Designing a helical minibinder against FliJ

The chosen site on the flagellar protein FliJ, from Ignavibacteriota, posed a problem of mixed chemistry. Its helices exposed greasy side chains interspersed with acidic and basic ones, so a binder had to cover nonpolar surface while accommodating the charges beside it.

The target sequence: MYSVIIRREVFSKMNAINQHIAAIKQQLNQVLFGLNGINDYNFDEKMELVNQRLLSIKHKREEMLKNYDKSDLQQFNSEFENIIKEINNKFDNMIKERTELKNKFGEELKVKQNEKKLVNYKR

The starting design, a minibinder of 63 residues: MKKKSDSRGKMLSRLEKLLAEVEEESRARKDDDDDVDVRLVEKTVRRLVMFLAAYLNFMSLLL

Co-folded model of the target and the binder:
């Protein structure tokens, strides 16, 4: 009797953890999907949604760390490796592209300002 | 990774300072011929700041 009760409690706990893990994986997929859908017209709206979802995932992770032992949660870390890698690669590429765009427009503005200076000089 | 996250945190700080400078320039040039070009730079810097902030939020999730 006693060992059956303990096994049911462990099984129920692991089932609850699995449900939470599946929900977090879906939210991470939504983050990646949102990032992939960003363009010049929806940028502010999409970035706000991405940030809201990241906060929701963070709060869920913190709640799970309160309610479950870290050892019970560690076995699921490998399930997140691919989606975390994809999101990180997406951020890396987007930051690179946006940095290059910032540098391009910054240089173009600088050139135009220098052209104003050159008009005042005889060459 | 921690090294990349630290580097991008420093980048964000520098870009926030740049954004403040460009915003001031945009305000000073509101009716100037260069206003469109300054606003384009401001928009581009602002969006890069938003990306870096979101990236750091994502990295904080992992730590």
């Amino acid at each position: 009797m006693y060992s059956v009760i303990i096994r049911r409690e462990v099984f129920s706990k692991m089932n609850a953890i699995n449900q939470h893990i599946a929900a977090i994986k879906q939210q991470l997929n939504q983050v990646l999907f949102g990032l992939n859908g960003i363009n010049d017209y929806n940028f502010d709206e999409k970035m706000e949604l991405v940030n809201q979802r990241l906060l929701s995932i963070k709060h869920k992770r913190e709640e799970m760390l309160k309610n479950y032992d870290k050892s019970d949660l560690q076995q699921f870390n490998s399930e997140f490796e691919n989606i975390i890698k994809e999101i990180n690669n997406k951020f890396d590429n987007m930051i690179k592209e946006r940095t290059e765009l910032k540098n391009k427009f910054g240089e173009e503005l600088k050139v135009k300002q220098n052209e104003k200076k050159l008009v005042n000089y005889k060459r | 990774m921690k090294k990349k996250s630290d580097s991008r945190g420093k980048m964000l700080s520098r870009l926030e300072k740049l954004l403040a400078e460009v915003e001031e320039e945009s305000r000073a040039r509101k009716d100037d011929d260069d206003d469109v070009d300054v606003r384009l730079v401001e928009k581009t810097v602002r969006r890069l700041v938003m990306f870096l902030a979101a990236y750091l939020n994502f990295m904080s999730l992992l730590l």

All structures and changes in binding described here were computed, and none was checked by experiment.

The binder's second helix ran along the target from K116 and F105, past F43 and F91, to I84. Its first helix reached the target's D92 through K4 and R8. This design was the first baseline. Each round added mutations to the current baseline, which was replaced only when a variant did better.

Round 1 changed S to Q at position 60, and computed binding stayed about level. Serine had only grazed the target's K58, whereas the longer glutamine hydrogen bonded to it, apparently for little gain.

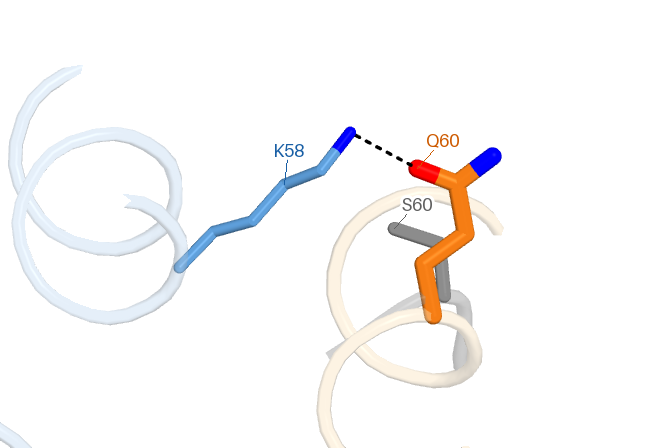
S to Q at position 60 beside target K58, with the old side chain gray, the new one orange and target residues blue. Throughout, dashed lines are the polar contacts of just the one model drawn; the text follows the consensus of the predictions, so the two can differ.

Round 2 combined R to F at position 47, A to K at 54, F to I at 58 and L to N at 62, and was predicted to impair binding severely. The binder adopted a different pose. Its F58 had nestled among the target's L54, I84, I87, N88 and F91, but isoleucine met I57 and K58 instead. Position 54 lost the target's F91, 62 lost I84, and 47 lost its salt bridge to D40. No one mutation could be blamed.

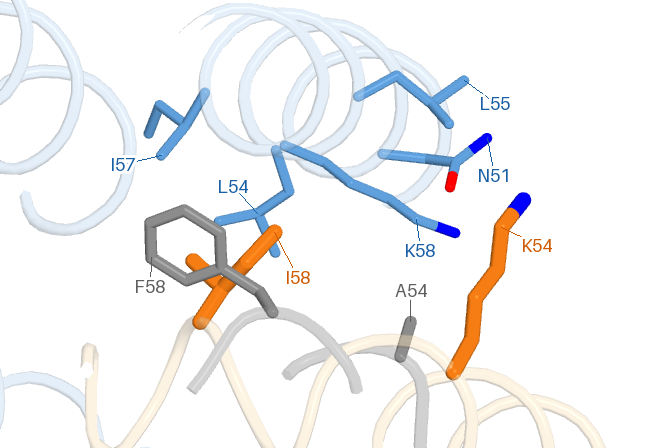
F to I at 58 and A to K at 54 near target N51, L54, I57 and K58, with the old binder overlaid on the new pose.

In round 3, R to P at position 47 made the design less likely to bind, by the model. Proline still touched the target's F43 but gave up arginine's hydrogen bond and salt bridge to D40. It also lacks a backbone amide hydrogen, so it may have strained the helix.

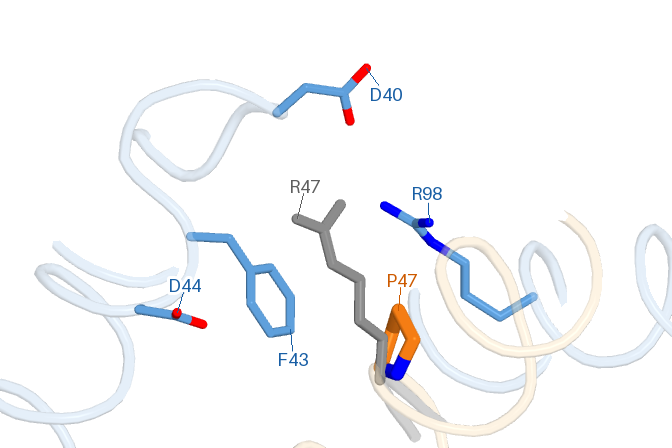
R to P at 47 among target D40, F43, D44 and R98.

Round 4 tried F to M at position 51, with essentially no change in expected affinity. Phenylalanine had occupied a largely nonpolar pocket formed by the target's I38, F43, M47, F91, M94 and R98. Methionine traded I38 for I95 and kept the rest, suggesting that a ring was optional here.

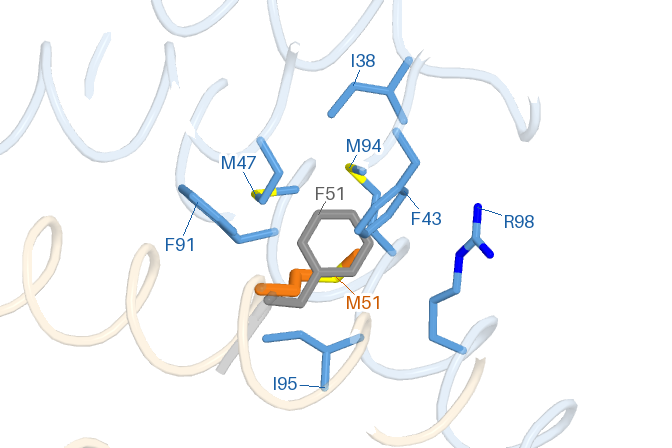
F to M at 51 among target I38, F43, M47, F91, M94, I95 and R98.

Round 5 brought L to I at position 40, R to F at 47, L to N at 48 and F to V at 51. Computed binding fell steeply. No reliable pose emerged, so new contacts could not be read. The binder's L48 had lain against the target's R98, T99 and K102, and making it polar while shrinking residue 51 plausibly removed too much nonpolar surface.

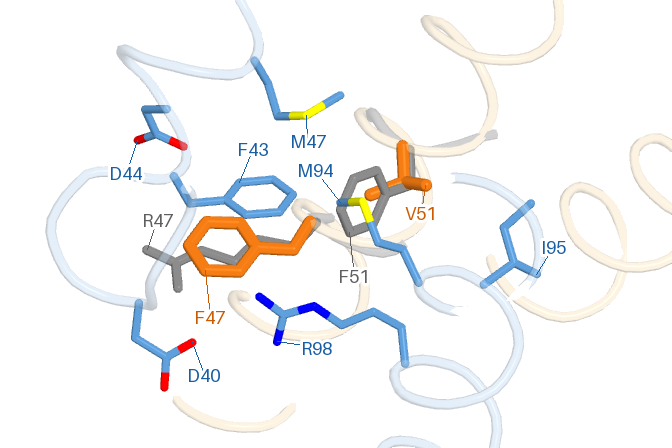
F to V at 51 and R to F at 47 near target D40, F43, M47, M94 and R98.

Round 6 made L to A changes at positions 15 and 18, with D to N at 32 and L to M at 40, and was expected to reduce affinity greatly. Methionine kept leucine's contact with the target's F105, but neither alanine held on to K102. The binder's K4 and R8 also left the target's D92, so the trimmed first helix may have lost its seating.

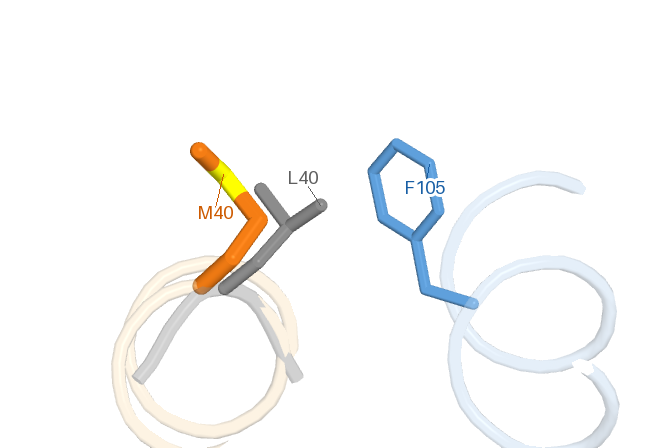
L to M at 40 beside target F105.

With L to I at position 61 in round 7, the design was about as likely to bind, by the model. Isoleucine preserved the packing against the target's I57 and K58 and the backbone hydrogen bond to R61, and also reached L54. Either isomer seemed to suit this spot.

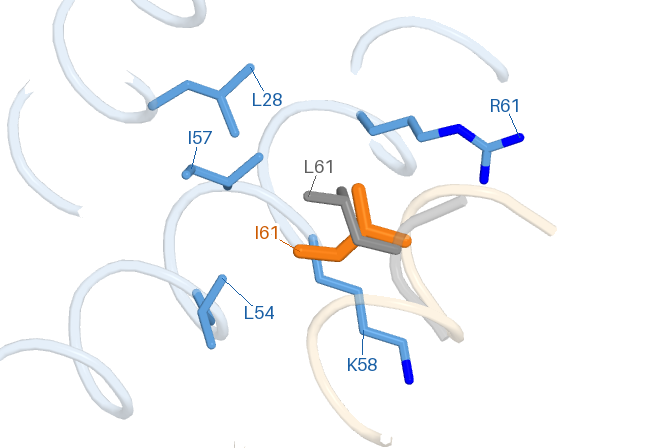
L to I at 61 near target L54, I57, K58 and R61.

Round 8 introduced L to M at position 15, R to M at 47, L to S at 52 and F to Y at 58, and was predicted to impair binding drastically. The model found no dependable pose. The binder's L52 had covered the target's I95, and its F58 had sat in mostly nonpolar surroundings, so the new hydroxyls may have been poorly accommodated.

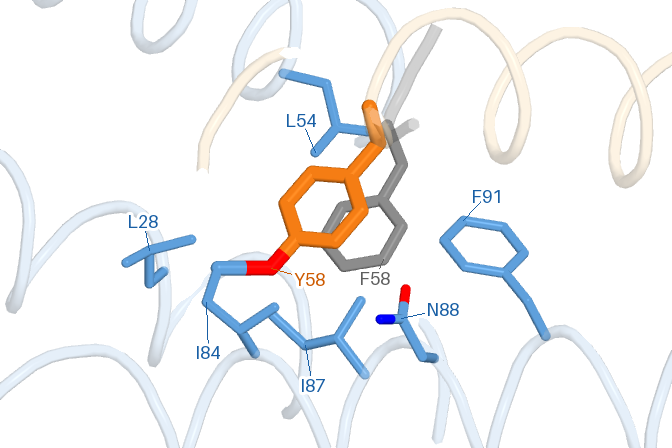
F to Y at 58 among target L54, I84, I87, N88 and F91.

In round 9, the mutations were L to I at position 15, D to N at 32, N to Q at 57 and L to A at 61. The result was far less likely to bind, by the model. Glutamine bonded to the backbone of the target's N51 and touched L54, but alanine no longer reached I57 or bonded to R61. The first helix lost the target's K102 and D92, and these losses probably outweighed the gains.

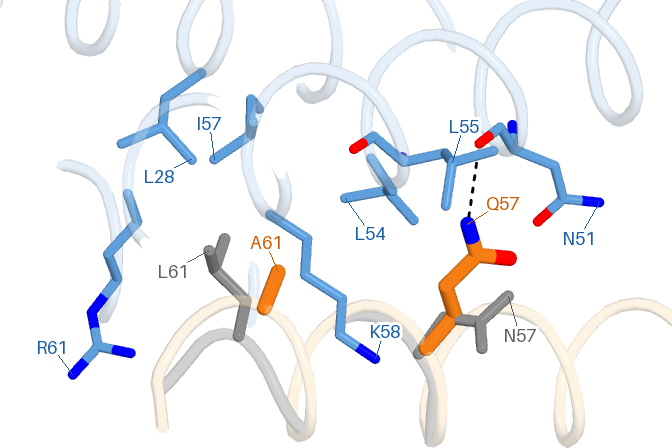
L to A at 61 and N to Q at 57 near target N51, L54, I57, K58 and R61.

Round 10 changed Y to I at position 55, and computed binding dropped sharply. Tyrosine had spanned the target's F91 and I95, while isoleucine reached only F91. The pose shifted, pulling the binder's K4 and R8 off the target's D92. The broad ring may have helped fix the binder's position.

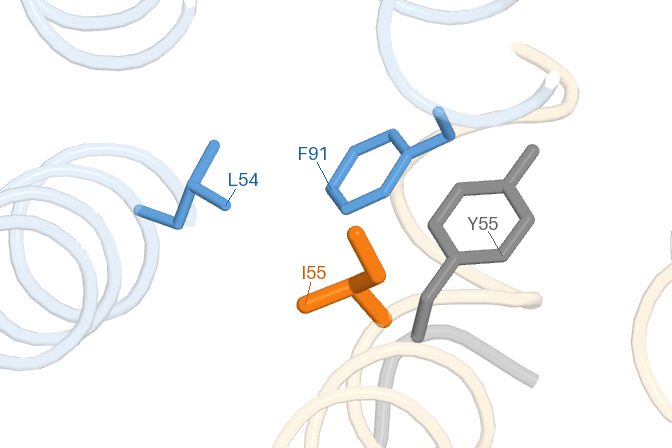
Y to I at 55 near target L54 and F91, with the old binder overlaid on the new pose.

Round 11 changed F to I at position 51 and was predicted to improve binding. Isoleucine gave up the target's I38 and M47, gained I95, and kept F43, F91, M94 and R98. Methionine had also reached I95 without benefit, so the compact, branched shape may have mattered more than that contact. This design became the baseline.

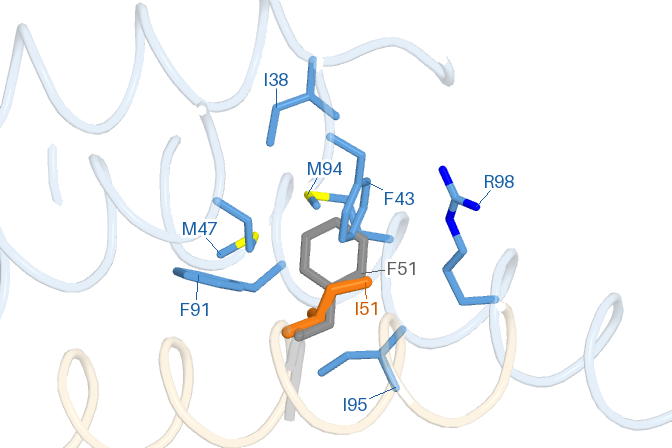
F to I at 51 among target F43, M47, F91, M94, I95 and R98.

Round 12 added L to N at position 15, R to M at 46, A to I at 53 and L to N at 61, and computed binding went down heavily. In a different pose, position 15 lost the target's K102 and position 46 lost a salt bridge to D44. Residue 61 left the target's I57 and K58 to hydrogen bond with N77, perhaps because asparagine could not replace leucine's greasy surface.

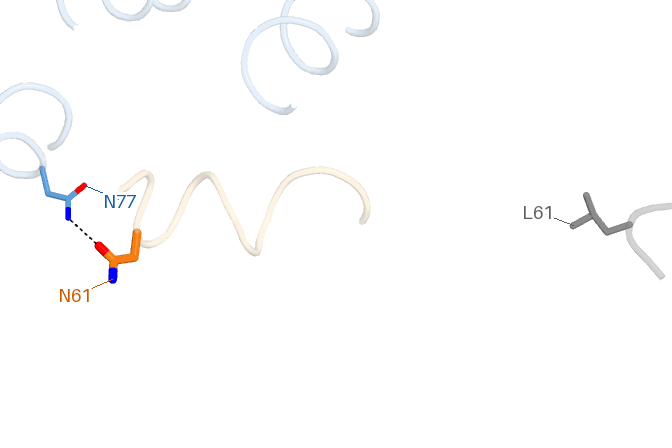
L to N at 61 beside target N77, with the old binder overlaid on the new pose.

Round 13 tested R to Y at position 46, R to N at 47, A to N at 54 and Y to W at 55. Together they were expected to reduce affinity substantially. Tryptophan extended to the target's N88 and D92, and residue 54 bonded to the backbone of N51. However, the salt bridges from both replaced arginines disappeared, as did those from the binder's K4 and R8, probably costing more than the added packing returned.

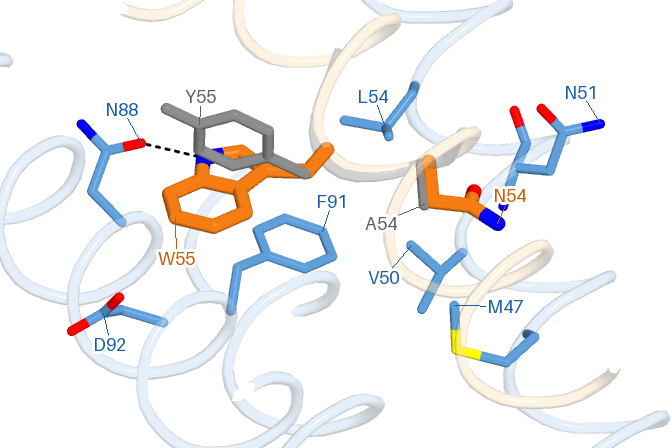
A to N at 54 and Y to W at 55 near target M47, N51, N88, F91 and D92.

Round 14 combined K to R at position 4, R to H at 8, L to E at 48 and L to V at 52, and was predicted to impair binding. Arginine kept the salt bridge to the target's D92, but histidine lost its own. Valine still touched the target's I95, and glutamate added a hydrogen bond to T99 and a salt bridge to K102. Those gains may not have repaid the cost of partly burying a charge.

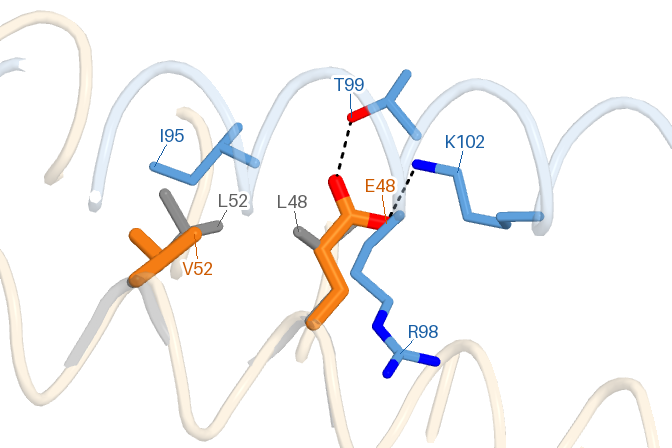
L to E at 48 and L to V at 52 near target I95, R98, T99 and K102.

After D to F at position 32 in round 15, computed binding went down. This loop aspartate had only brushed the target's K116, and phenylalanine found no lasting partner. The pose shifted and the first helix lost the target's D92, a distant effect that the local contacts did not explain.

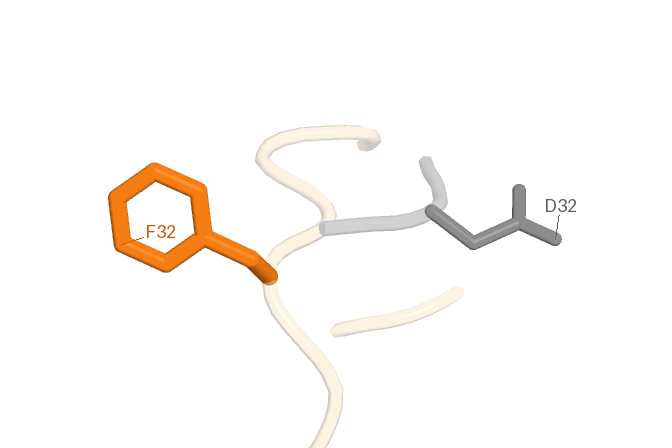
D to F at 32, with the old binder overlaid on the new pose and no target residue close enough to draw.

Round 16 made four mutations, E to I at position 25, D to S at 37, R to E at 47 and A to S at 54, and was expected to enhance affinity. Arginine at 47 had paired with the target's D40 and D44 but sat near the like charge of R98, whereas glutamate formed a salt bridge with R98. Serine at 54 hydrogen bonded to the target's N51 while still touching F91. Position 25 lost its bond to Q113, and 37 exchanged a salt bridge with K112 for packing on L109. The charge reversal was a plausible contributor, though it was never tested alone. All four were kept.

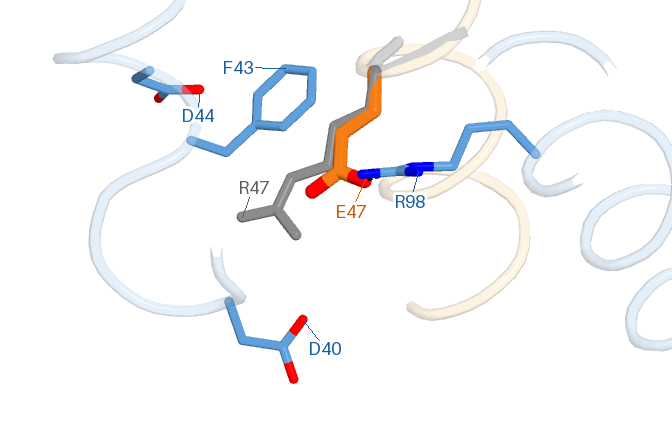
R to E at 47 among target D40, F43, D44 and R98.

That design, carrying isoleucine at 51 and the round 16 mutations, was the best overall, with a confidently modelled interface and better predicted binding than the start.

The final sequence: MKKKSDSRGKMLSRLEKLLAEVEEISRARKDDDDDVSVRLVEKTVRELVMILASYLNFMSLLL

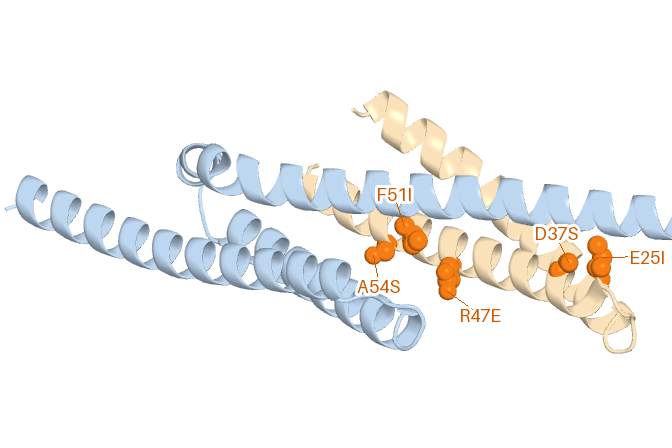
The final complex, with the target pale blue, the binder pale orange and side chains that differ from the start as orange spheres.

For this target, the predictions favored a nonpolar face on the binder's second helix. Position 51 did best with isoleucine against the target's F43, F91, M94 and I95, and 55 preferred tyrosine to isoleucine. The model also favored keeping F58 by the target's I84 and I87, leucines at 48 and 52, and leucine or isoleucine at 61, though the evidence against other choices came from combined mutations.

Around that face, the best design placed glutamate at binder position 47 opposite the target's R98, serine at 54 by N51, basic residues at 4 and 8 by D92, and leucine at 15 on K102. The predictions argued against proline at 47, phenylalanine at 32 and, less directly, polar replacements for the interface leucines. Extra contacts alone did not reliably raise computed binding, especially when the first helix lost its hold on the target's D92.